An aspartate in a glycine-rich loop marks one side of this antibody's site on a cupin domain-containing protein from Rhodocyclales. The rest of the site is a mix of short strands and other loops. All structures here are computed, and every binding outcome is a prediction based on them, not a measurement.

Target: MIFRHNDMHVEHKTGIHDGQGEVSLRYLIERNTHPNLRLLTWMHVAPGASVGLHHHRLETEYYLLLKGAVRVNDNGSISDMHAGDLLQTASGQGHALENIGDETADLLVFVVTHAEHPLNTRSSV

Starting antibody Fv: VH: QVQLLESGGGLVQPGGSLRLSCAASGFTEDLPHMSWVRQAPGKGLEWVSGIFGSGRATYYADSVKGRFTISRDNSKNTLYLQMNSLRAEDTAVYYCARIENVLFTPTGFSYWGQGTLVTVSS VL: QSVLTQPPSASGTPGQRVTISCSGSSSNIEDHSVSWYQQLPGTAPKLLIYKNDERPSGVPDRFSGSKSGTSASLAISGLQSEDEADYYCSAQDSSINGTVFGGGTKLTVL

Predicted starting complex, target first:
């Protein structure tokens, strides 16, 4: 099944997770359509915009930088990412991101839930 | 430690122009998020303009859009506010203010200068 | 044209607890963190509360913040004479891609 670009839901945010500036999220699949893939988005971060520091529980989030330059807080460590770099934030860890470039940064962002996540636990049957 | 010092205020006639500067010292290599906030005599705080990242993301209050321009020169650690077509209601003390590194929070203005007075009158 | 509404004044006597309200909307207080600023006469504002309820180093724990829906509150317990100041709430506002302030509350210590 092909998910067409023009049929995808786009959400525009300012100050996501107490960050600054404009971020848009293109949902490549609808939320809650897969038991363990909670989120699959194409994220656009305006120049100088940021995603504020937040923590994940019972899930792992991945940021793949497709285009641009970003600086991240990787669970307390500040590092720069270049195109092709992947940031993994595991359960109990936090991250933040800032676009340090002059152009929009493009990221593929996805979240994998752990087997014990309440939405996906088989043992609760 | 971060210090902010505003300058360039003064008396100007309506329709005139001024350029405010905010010299910053103690900046790290991080790209600061800065704003101008003004306070008319005996009145409250009003956010005027903000600049994020490398200086490409700029935002303005409706009351100043098209008349004011925020900019930054990172090589000089200096924030600017170019104010054109000044009006009497622009009379205020102008503060520069900085959000600390957004990668750690807080999201509030942690540092303020002491302000520079702009008076717009005939 | 502040979109955040504060009472213009508040008062209390030493030792009392005083609260200052801040009323906004979904585009600001509901969706974004609230900060509070103290401004003593003749001085620049000082950050008092950030992230709704967190205190910067050096701010006494008798200052506390809270948020519910589109409203926020600053509480000052054990009121002291040096708390006499103007207090401002603030939040980001997605409708303007910027920051908004409340109109300010003048606190008088009787």
């Amino acid at each position: 099944m092909i998910f067409r670009h023009n049929d995808m839901h786009v959400e525009h945010k300012t100050g996501i997770h107490d960050g600054q500036g404009e971020v848009s999220l293109r949902y490549l699949i609808e939320r809650n359509t897969h038991p363990n893939l909670r989120l699959l988005t194409w994220m656009h971060v305006a120049p100088g915009a940021s995603v504020g520091l937040h923590h994940h529980r019972l899930e792992t989030e991945y940021y793949l930088l497709l285009k641009g330059a970003v600086r991240v807080n990787d669970n307390g460590s500040i590092s720069d990412m270049h195109a092709g770099d992947l940031l993994q934030t595991a359960s109990g860890q936090g991250h933040a991101l800032e676009n340090i470039g002059d152009e929009t940064a493009d990221l593929l962002v996805f979240v994998v839930t752990h087997a014990e996540h309440p939405l996906n636990t088989r043992s609760s049957v | 430690q971060v210090q902010l010092l505003e300058s360039g205020g003064g008396l100007v006639q309506p329709g005139g122009s001024l350029r405010l500067s905010c010299a910053a010292s103690g900046f790290t290599e991080d790209l600061p998020h800065m704003s101008w906030v003004r306070q008319a005599p005996g009145k409250g705080l009003e956010w005027v303009s903000g600049i994020f990242g490398s200086g490409r993301a700029t935002y303005y209050a409706d009351s100043v859009k098209g008349r004011f321009t925020i900019s930054r020169d990172n090589s000089k650690n200096t924030l600017y506010l170019q104010m054109n077509s000044l009006r009497a209601e622009d009379t205020a003390v102008y503060y520069c203010a900085r959000i600390e590194n957004v990668l750690f929070t807080p999201t509030g203005f942690s540092y303020w200068g002491q302000g520079t007075l702009v008076t717009v009158s005939s | 044209q502040s979109v955040l509404t504060q009472p213009p004044s508040a008062s209390g006597t030493p030792g009392q607890r005083v609260t200052i309200s801040c009323s906004g909307s979904s585009s600001n207080i509901e969706d974004h963190s609230v900060s509070w600023y103290q401004q003593l006469p003749g001085t620049a504002p000082k950050l008092l509360i950030y992230k709704n309820d967190e205190r910067p180093s050096g701010v006494p724990d008798r200052f506390s913040g809270s948020k519910s829906g589109t409203s926020a509150s600053l509480a000052i317990s054990g009121l002291q004479s040096e708390d006499e100041a103007d207090y401002y709430c603030s939040a980001q506002d997605s409708s303007i891609n910027g920051t908004v302030f409340g109109g300010g509350t003048k606190l008088t210590v009787l």

H: and L: mark the antibody's heavy and light chains, and unprefixed residues belong to the target. Numbering runs sequentially along each chain.

## Mutant 1: Two CDR-H2 aromatics

H:F52W/H:Y59D is predicted to reduce affinity compared with the starting design. H:F52 lies against Q20 and G48, while H:Y59 grazes G21 and E22. The mutant cannot be placed reliably on the target. Tryptophan may be too bulky, or aspartate may repel E22.

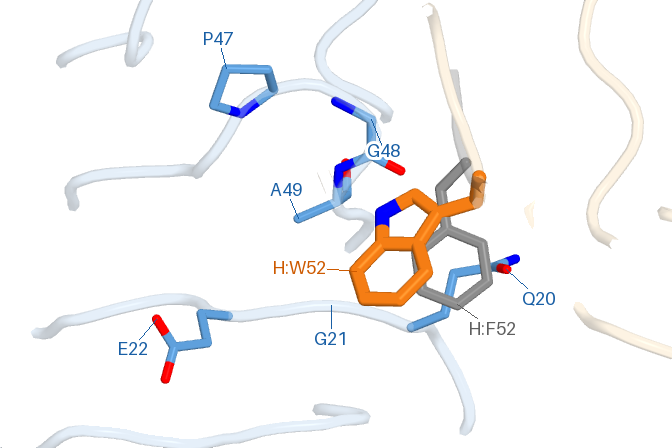
H:F52W near Q20 and G48, with the old side chain gray, the new one orange and target residues blue. Only one of the repeated predictions is pictured each time, with dashes for its possible hydrogen bonds; a bond that most other predictions lack is treated as absent in the text.

## Mutant 2: Arginine and tyrosine

H:H33R/H:S54Y greatly improves predicted binding. In CDR-H1, histidine's hydrogen bond to E98 gives way to an arginine that bonds to the D18 backbone and rests on Q20. H:Y54 finds no stable partner, but the antibody shifts, bringing H:F104 onto R71, V72 and N73. Arginine's reach may help, though the shift blurs the credit. Both substitutions are kept.

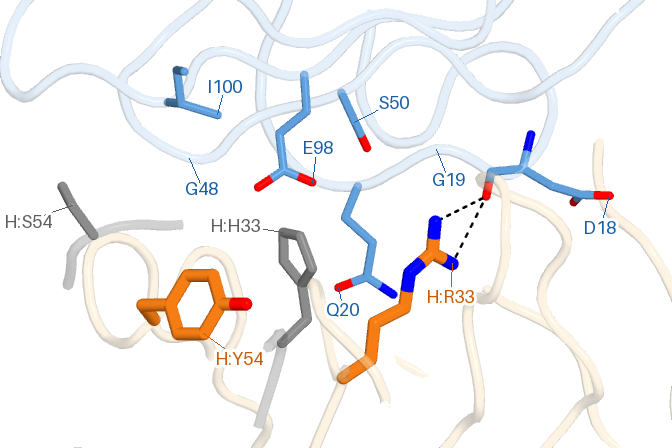
H:H33R/H:S54Y with D18, Q20, E98 and I100.

## Mutant 3: CDR-H2 and CDR-L1

Versus the best design so far, H:R56V/L:S33N is expected to bind far worse. H:R56 forms a salt bridge with D102 and hydrogen bonds to the I100 and G101 backbone, which valine cannot do. L:S33 bonds to D18 through both backbone and side chain. With both replaced, no dependable binding orientation emerges.

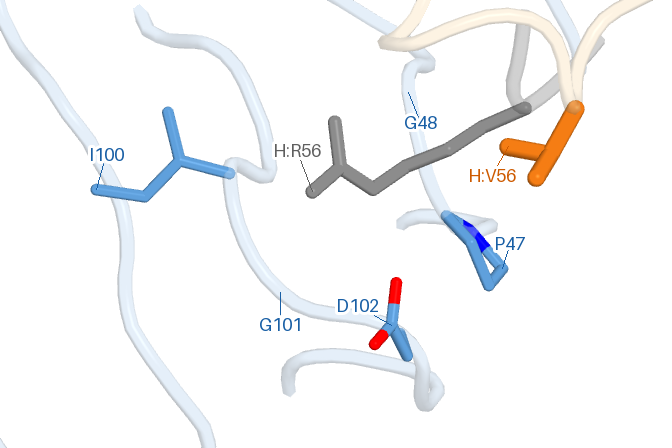
H:R56V, overlaid on the earlier design's pose, beside I100, G101 and D102.

## Mutant 4: Histidine and glutamine

The antibody with H:R56H/H:F104Q underperforms the best design so far in the model. The shorter histidine touches D102 but loses the salt bridge and backbone bonds. In CDR-H3, phenylalanine spreads over R71–N73, I78 and A96–E98, whereas glutamine reaches only I78. Either loss could matter.

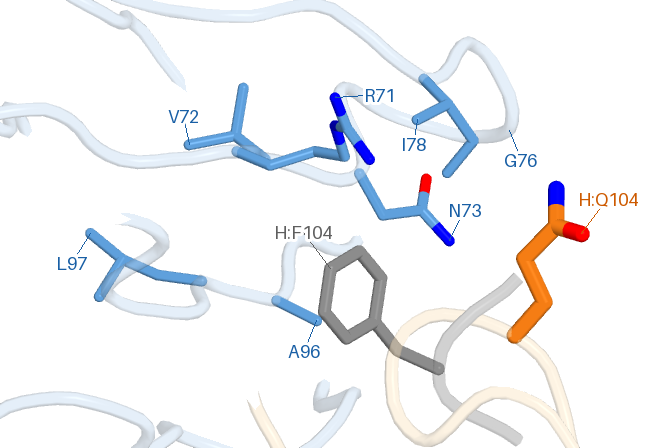
H:F104Q near R71, V72, N73 and I78.

## Mutant 5: Tyrosine and leucine

H:F52Y/H:F104L is probably a better binder, by prediction, and is carried forward. Both side chains actually touch less: H:Y52 keeps only Q20, and H:L104 only I78. Meanwhile H:V102 gains S50, H:L103 gains R71 and H:R56 settles against I100. The benefit may lie with these neighbours, and phenylalanine's broad coverage appears dispensable.

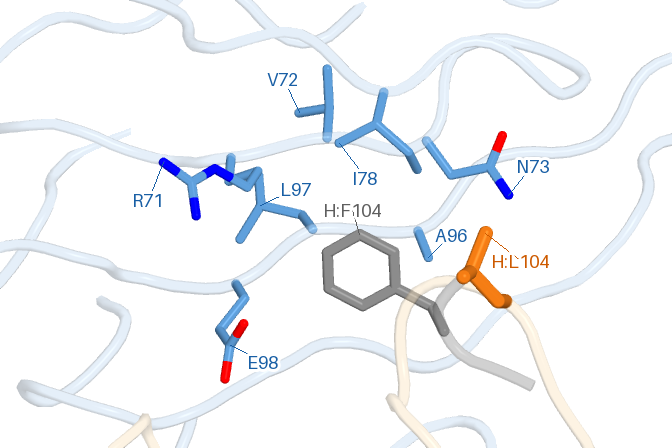
H:F104L with I78 and nearby R71, V72 and N73.

## Mutant 6: Within CDR-L3

L:S94N/L:N97H is predicted to lower affinity relative to the best design so far. L:N94 only brushes T14, as serine did, and L:H97 preserves asparagine's hydrogen bonds to T14 and E22. H:R33 even gains a salt bridge to E98, so the contacts leave this decline unexplained.

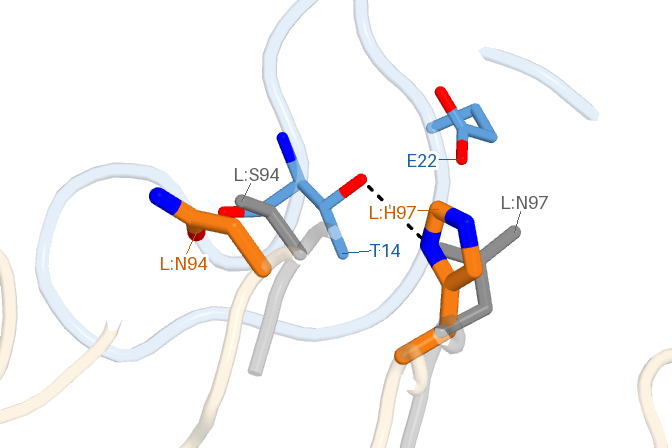
L:S94N/L:N97H beside T14 and E22.

## Mutant 7: At the margins

Introducing H:Y54F/L:K51S severely impairs predicted binding. H:Y54 grazes E98, while phenylalanine leans on I100. In CDR-L2, serine gives up lysine's faint contact with D18 and L53. The hydrogen bonds from H:R56 to I100 and from L:N97 to E22 also disappear. Those indirect losses may contribute, as may removing a positive charge near D18.

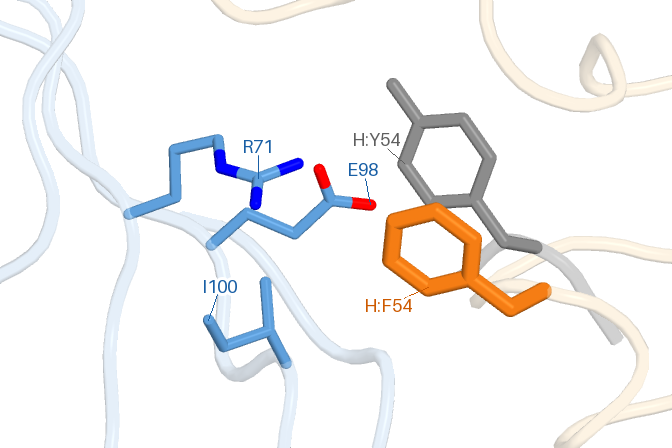
H:Y54F near R71, E98 and I100.

## Mutant 8: Revisiting CDR-H2

Against the best design so far, H:Y52N/H:Y59F is expected to bind better. Where tyrosine simply rested on Q20, H:N52 hydrogen-bonds to E98 and the G48 backbone. H:F59 now lies against Q20 and G21, and H:Y54 gains a bond to R71. A small amide seems suited to these polar partners, and a flat ring to glycine's exposed backbone. Both substitutions stay.

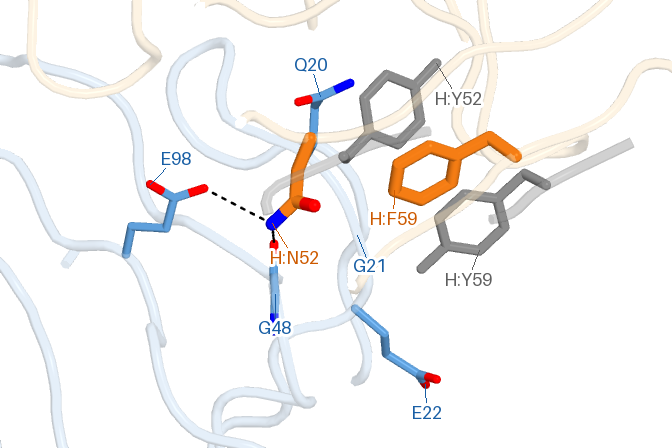
H:Y52N/H:Y59F with Q20, G21, G48 and E98.

## Mutant 9: CDR-H2 and CDR-H3

In the model, the antibody with H:N52L/H:L103Y falls far behind the best design so far. H:L52 touches Q20 and G48 but cannot make asparagine's hydrogen bonds. H:L103 nestles among R71, V72, I78, A96 and L97, whereas tyrosine retains only I78 and the backbone bond to N73. The antibody shifts, perhaps because the ring does not fit this largely hydrophobic patch.

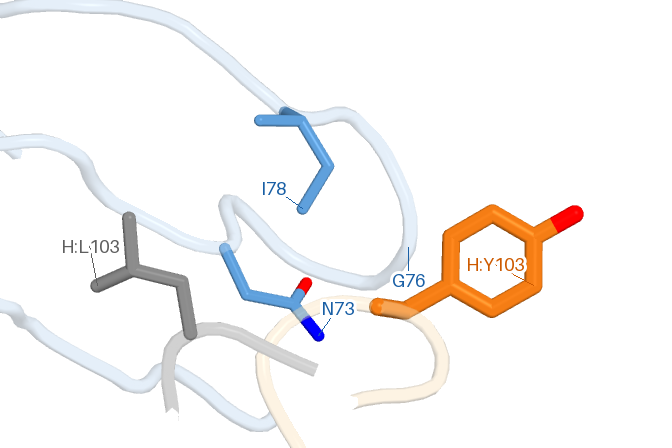
H:L103Y near N73 and I78, with the old antibody overlaid on the new pose.

## Mutant 10: Isoleucine and alanine

The prediction for H:L103I/L:S94A is probably a worse binder. Isoleucine also keeps just I78 and the N73 backbone bond, and H:V102 loses G19, S50 and E98. At L:94, a backbone bond to T14 becomes simple packing. Isoleucine is as hydrophobic as leucine but branches nearer the backbone, suggesting that shape matters here.

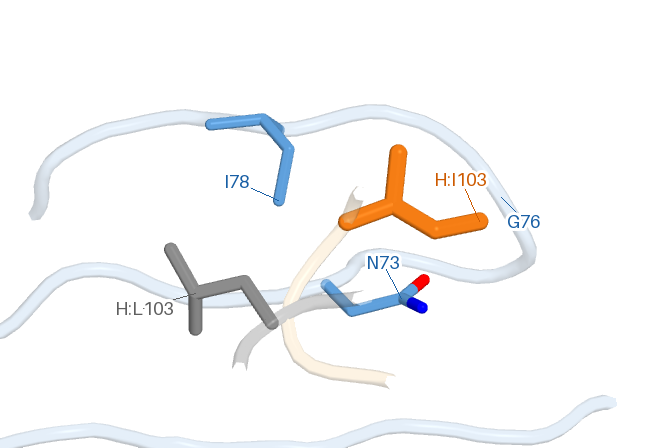
H:L103I near N73 and I78, with the old antibody overlaid on the new pose.

## Mutant 11: Across three loops

H:F59W/H:L103I/H:P106V/L:N97L is predicted to reduce affinity sharply. H:I103 again misses much of leucine's patch, and H:V106 loses proline's contact with D18. H:W59 trades G21 for G48, while L:L97 keeps T14 and puts a nonpolar group against acidic E22. H:N52 also loses its bond to G48. No single substitution can be blamed.

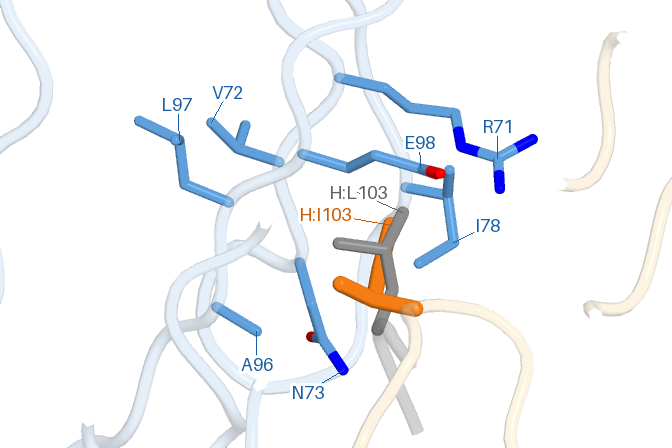
H:L103I with R71, V72, N73, I78, A96 and L97.

## Mutant 12: Phenylalanine and glycine

In this antibody, H:N52F/H:P106G impairs modelled binding. Restoring phenylalanine exchanges the hydrogen bonds to G48 and E98 for packing on Q20, G21 and G48. Glycine hardly reaches D18 and may loosen CDR-H3. The binding orientation shifts, and the result again fits a preference for asparagine at H:52.

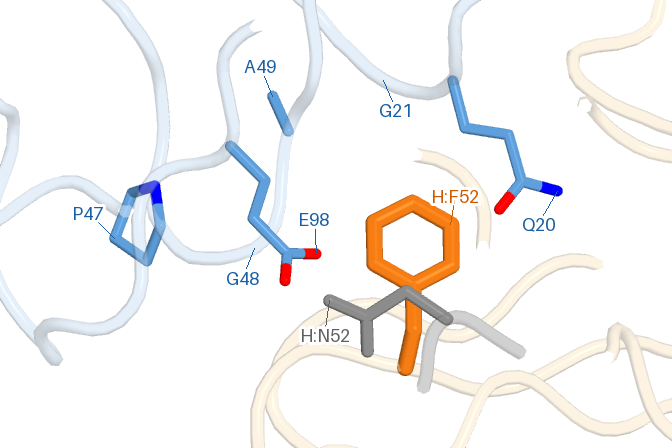
H:N52F among Q20, G21, G48 and E98.

## Mutant 13: Around the heavy chain

Versus the best design so far, H:T28S/H:Y54T/H:I99R/H:T105G is expected to bind better, and all four substitutions are kept. H:T54 gives up tyrosine's bond to R71 and only skims I100. H:28 stays clear of the target, while H:R99 and H:G105 just graze Q20 and L53, respectively. The gain may be indirect: H:R56 packs against I100 and G101 and recovers its bond to the G101 backbone, although H:R33 loses its bond to D18.

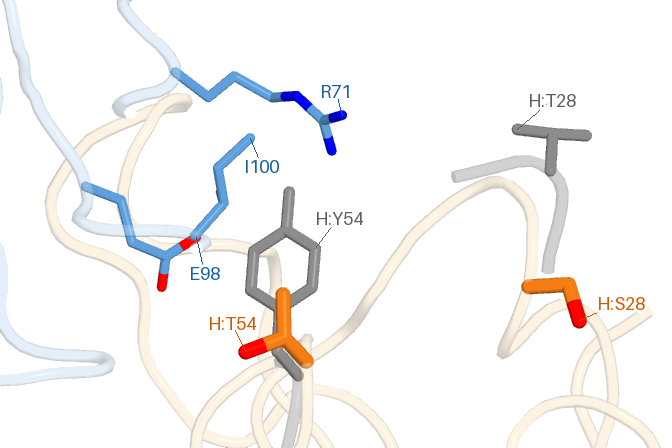
H:T28S/H:Y54T, with R71, E98 and I100 shown.

## Mutant 14: Two phenylalanines

The antibody with H:L31F/H:R56F roughly matches the best design so far in predicted binding and is not adopted. H:F31, like leucine, only brushes R71. H:F56 forfeits arginine's salt bridge and hydrogen bonds but covers P47, I100, G101 and D102. Broad packing may compensate in a way the smaller valine and histidine could not.

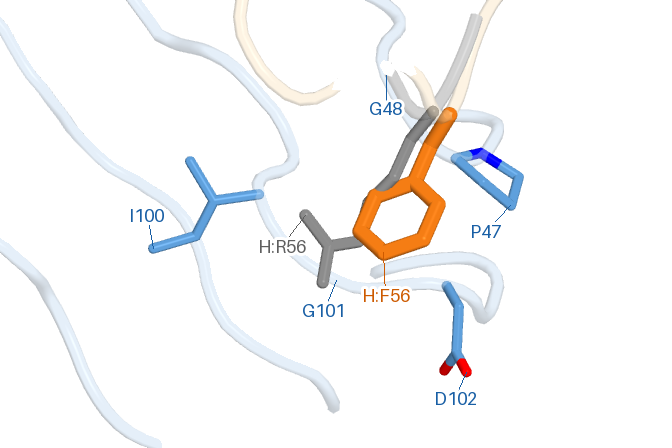
H:R56F against P47, I100, G101 and D102.

## Mutant 15: Two tyrosines

H:R33Y/L:S33Y is probably a worse binder, the prediction suggests. H:Y33 rests on Q20 as arginine does. L:Y33 keeps the backbone bond to D18 but replaces serine's side-chain bond with packing, and H:P106 loses D18. A short hydroxyl side chain may suit this aspartate better.

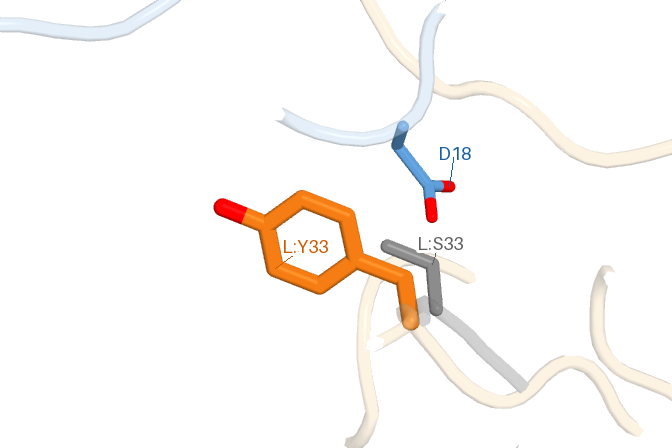
L:S33Y beside D18.

## Mutant 16: Proline and leucine

H:R33P/H:A57L is predicted to weaken affinity compared with the best design so far. Proline still touches Q20, and leucine extends alanine's G48 contact to Q20 and A49. However, H:N52 loses its bond to E98 and H:R56 its bond to G101. Extra bulk or a stiffer backbone may disturb these neighbours.

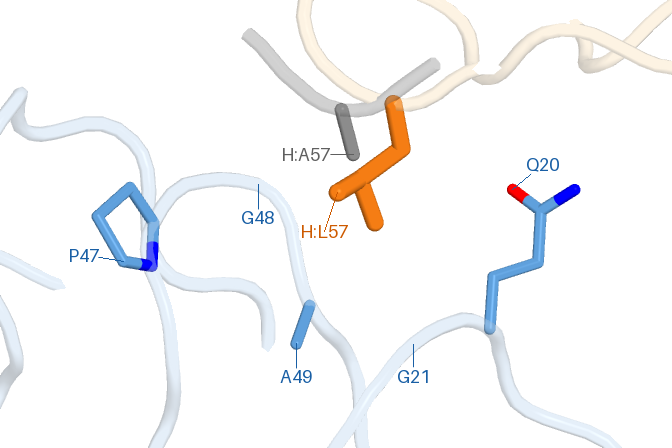
H:A57L near Q20, G48 and A49.

## What the target wants

Mutant 13 is the best design overall, with far better predicted binding than the start. It carries H:T28S/H:H33R/H:F52N/H:S54T/H:Y59F/H:I99R/H:F104L/H:T105G.

Final sequence: VH: QVQLLESGGGLVQPGGSLRLSCAASGFSEDLPRMSWVRQAPGKGLEWVSGINGTGRATFYADSVKGRFTISRDNSKNTLYLQMNSLRAEDTAVYYCARRENVLLGPTGFSYWGQGTLVTVSS VL: QSVLTQPPSASGTPGQRVTISCSGSSSNIEDHSVSWYQQLPGTAPKLLIYKNDERPSGVPDRFSGSKSGTSASLAISGLQSEDEADYYCSAQDSSINGTVFGGGTKLTVL

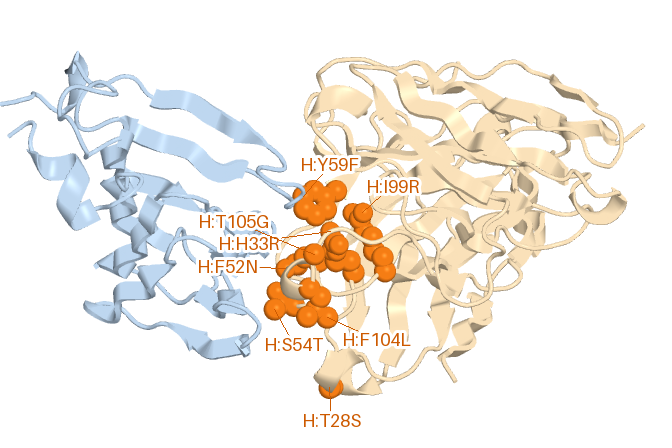
The final complex, with the target pale blue, the antibody pale orange and side chains that differ from the start as orange spheres.

Since substitutions always came in groups, individual preferences remain inferences. The predictions favor leucine at H:103 for the patch around V72, I78, A96 and L97, with H:V102 packing alongside. They favor a small amide at H:52 to bond with G48 and E98. At H:56, the I100–D102 loop accepts either arginine's polar contacts or phenylalanine's broad face.

Along the glycine-rich loop, they favor H:R33 against Q20, H:F59 against Q20 and G21, and H:P106 and the small, polar L:S33 at D18. L:S94 and L:N97 are best left beside T14.

The predictions argue against isoleucine or tyrosine at H:103, hydrophobic replacements for H:N52, and valine or histidine at H:56. They also caution against adding bulk that gains a contact at the cost of a neighbour's hydrogen bonds.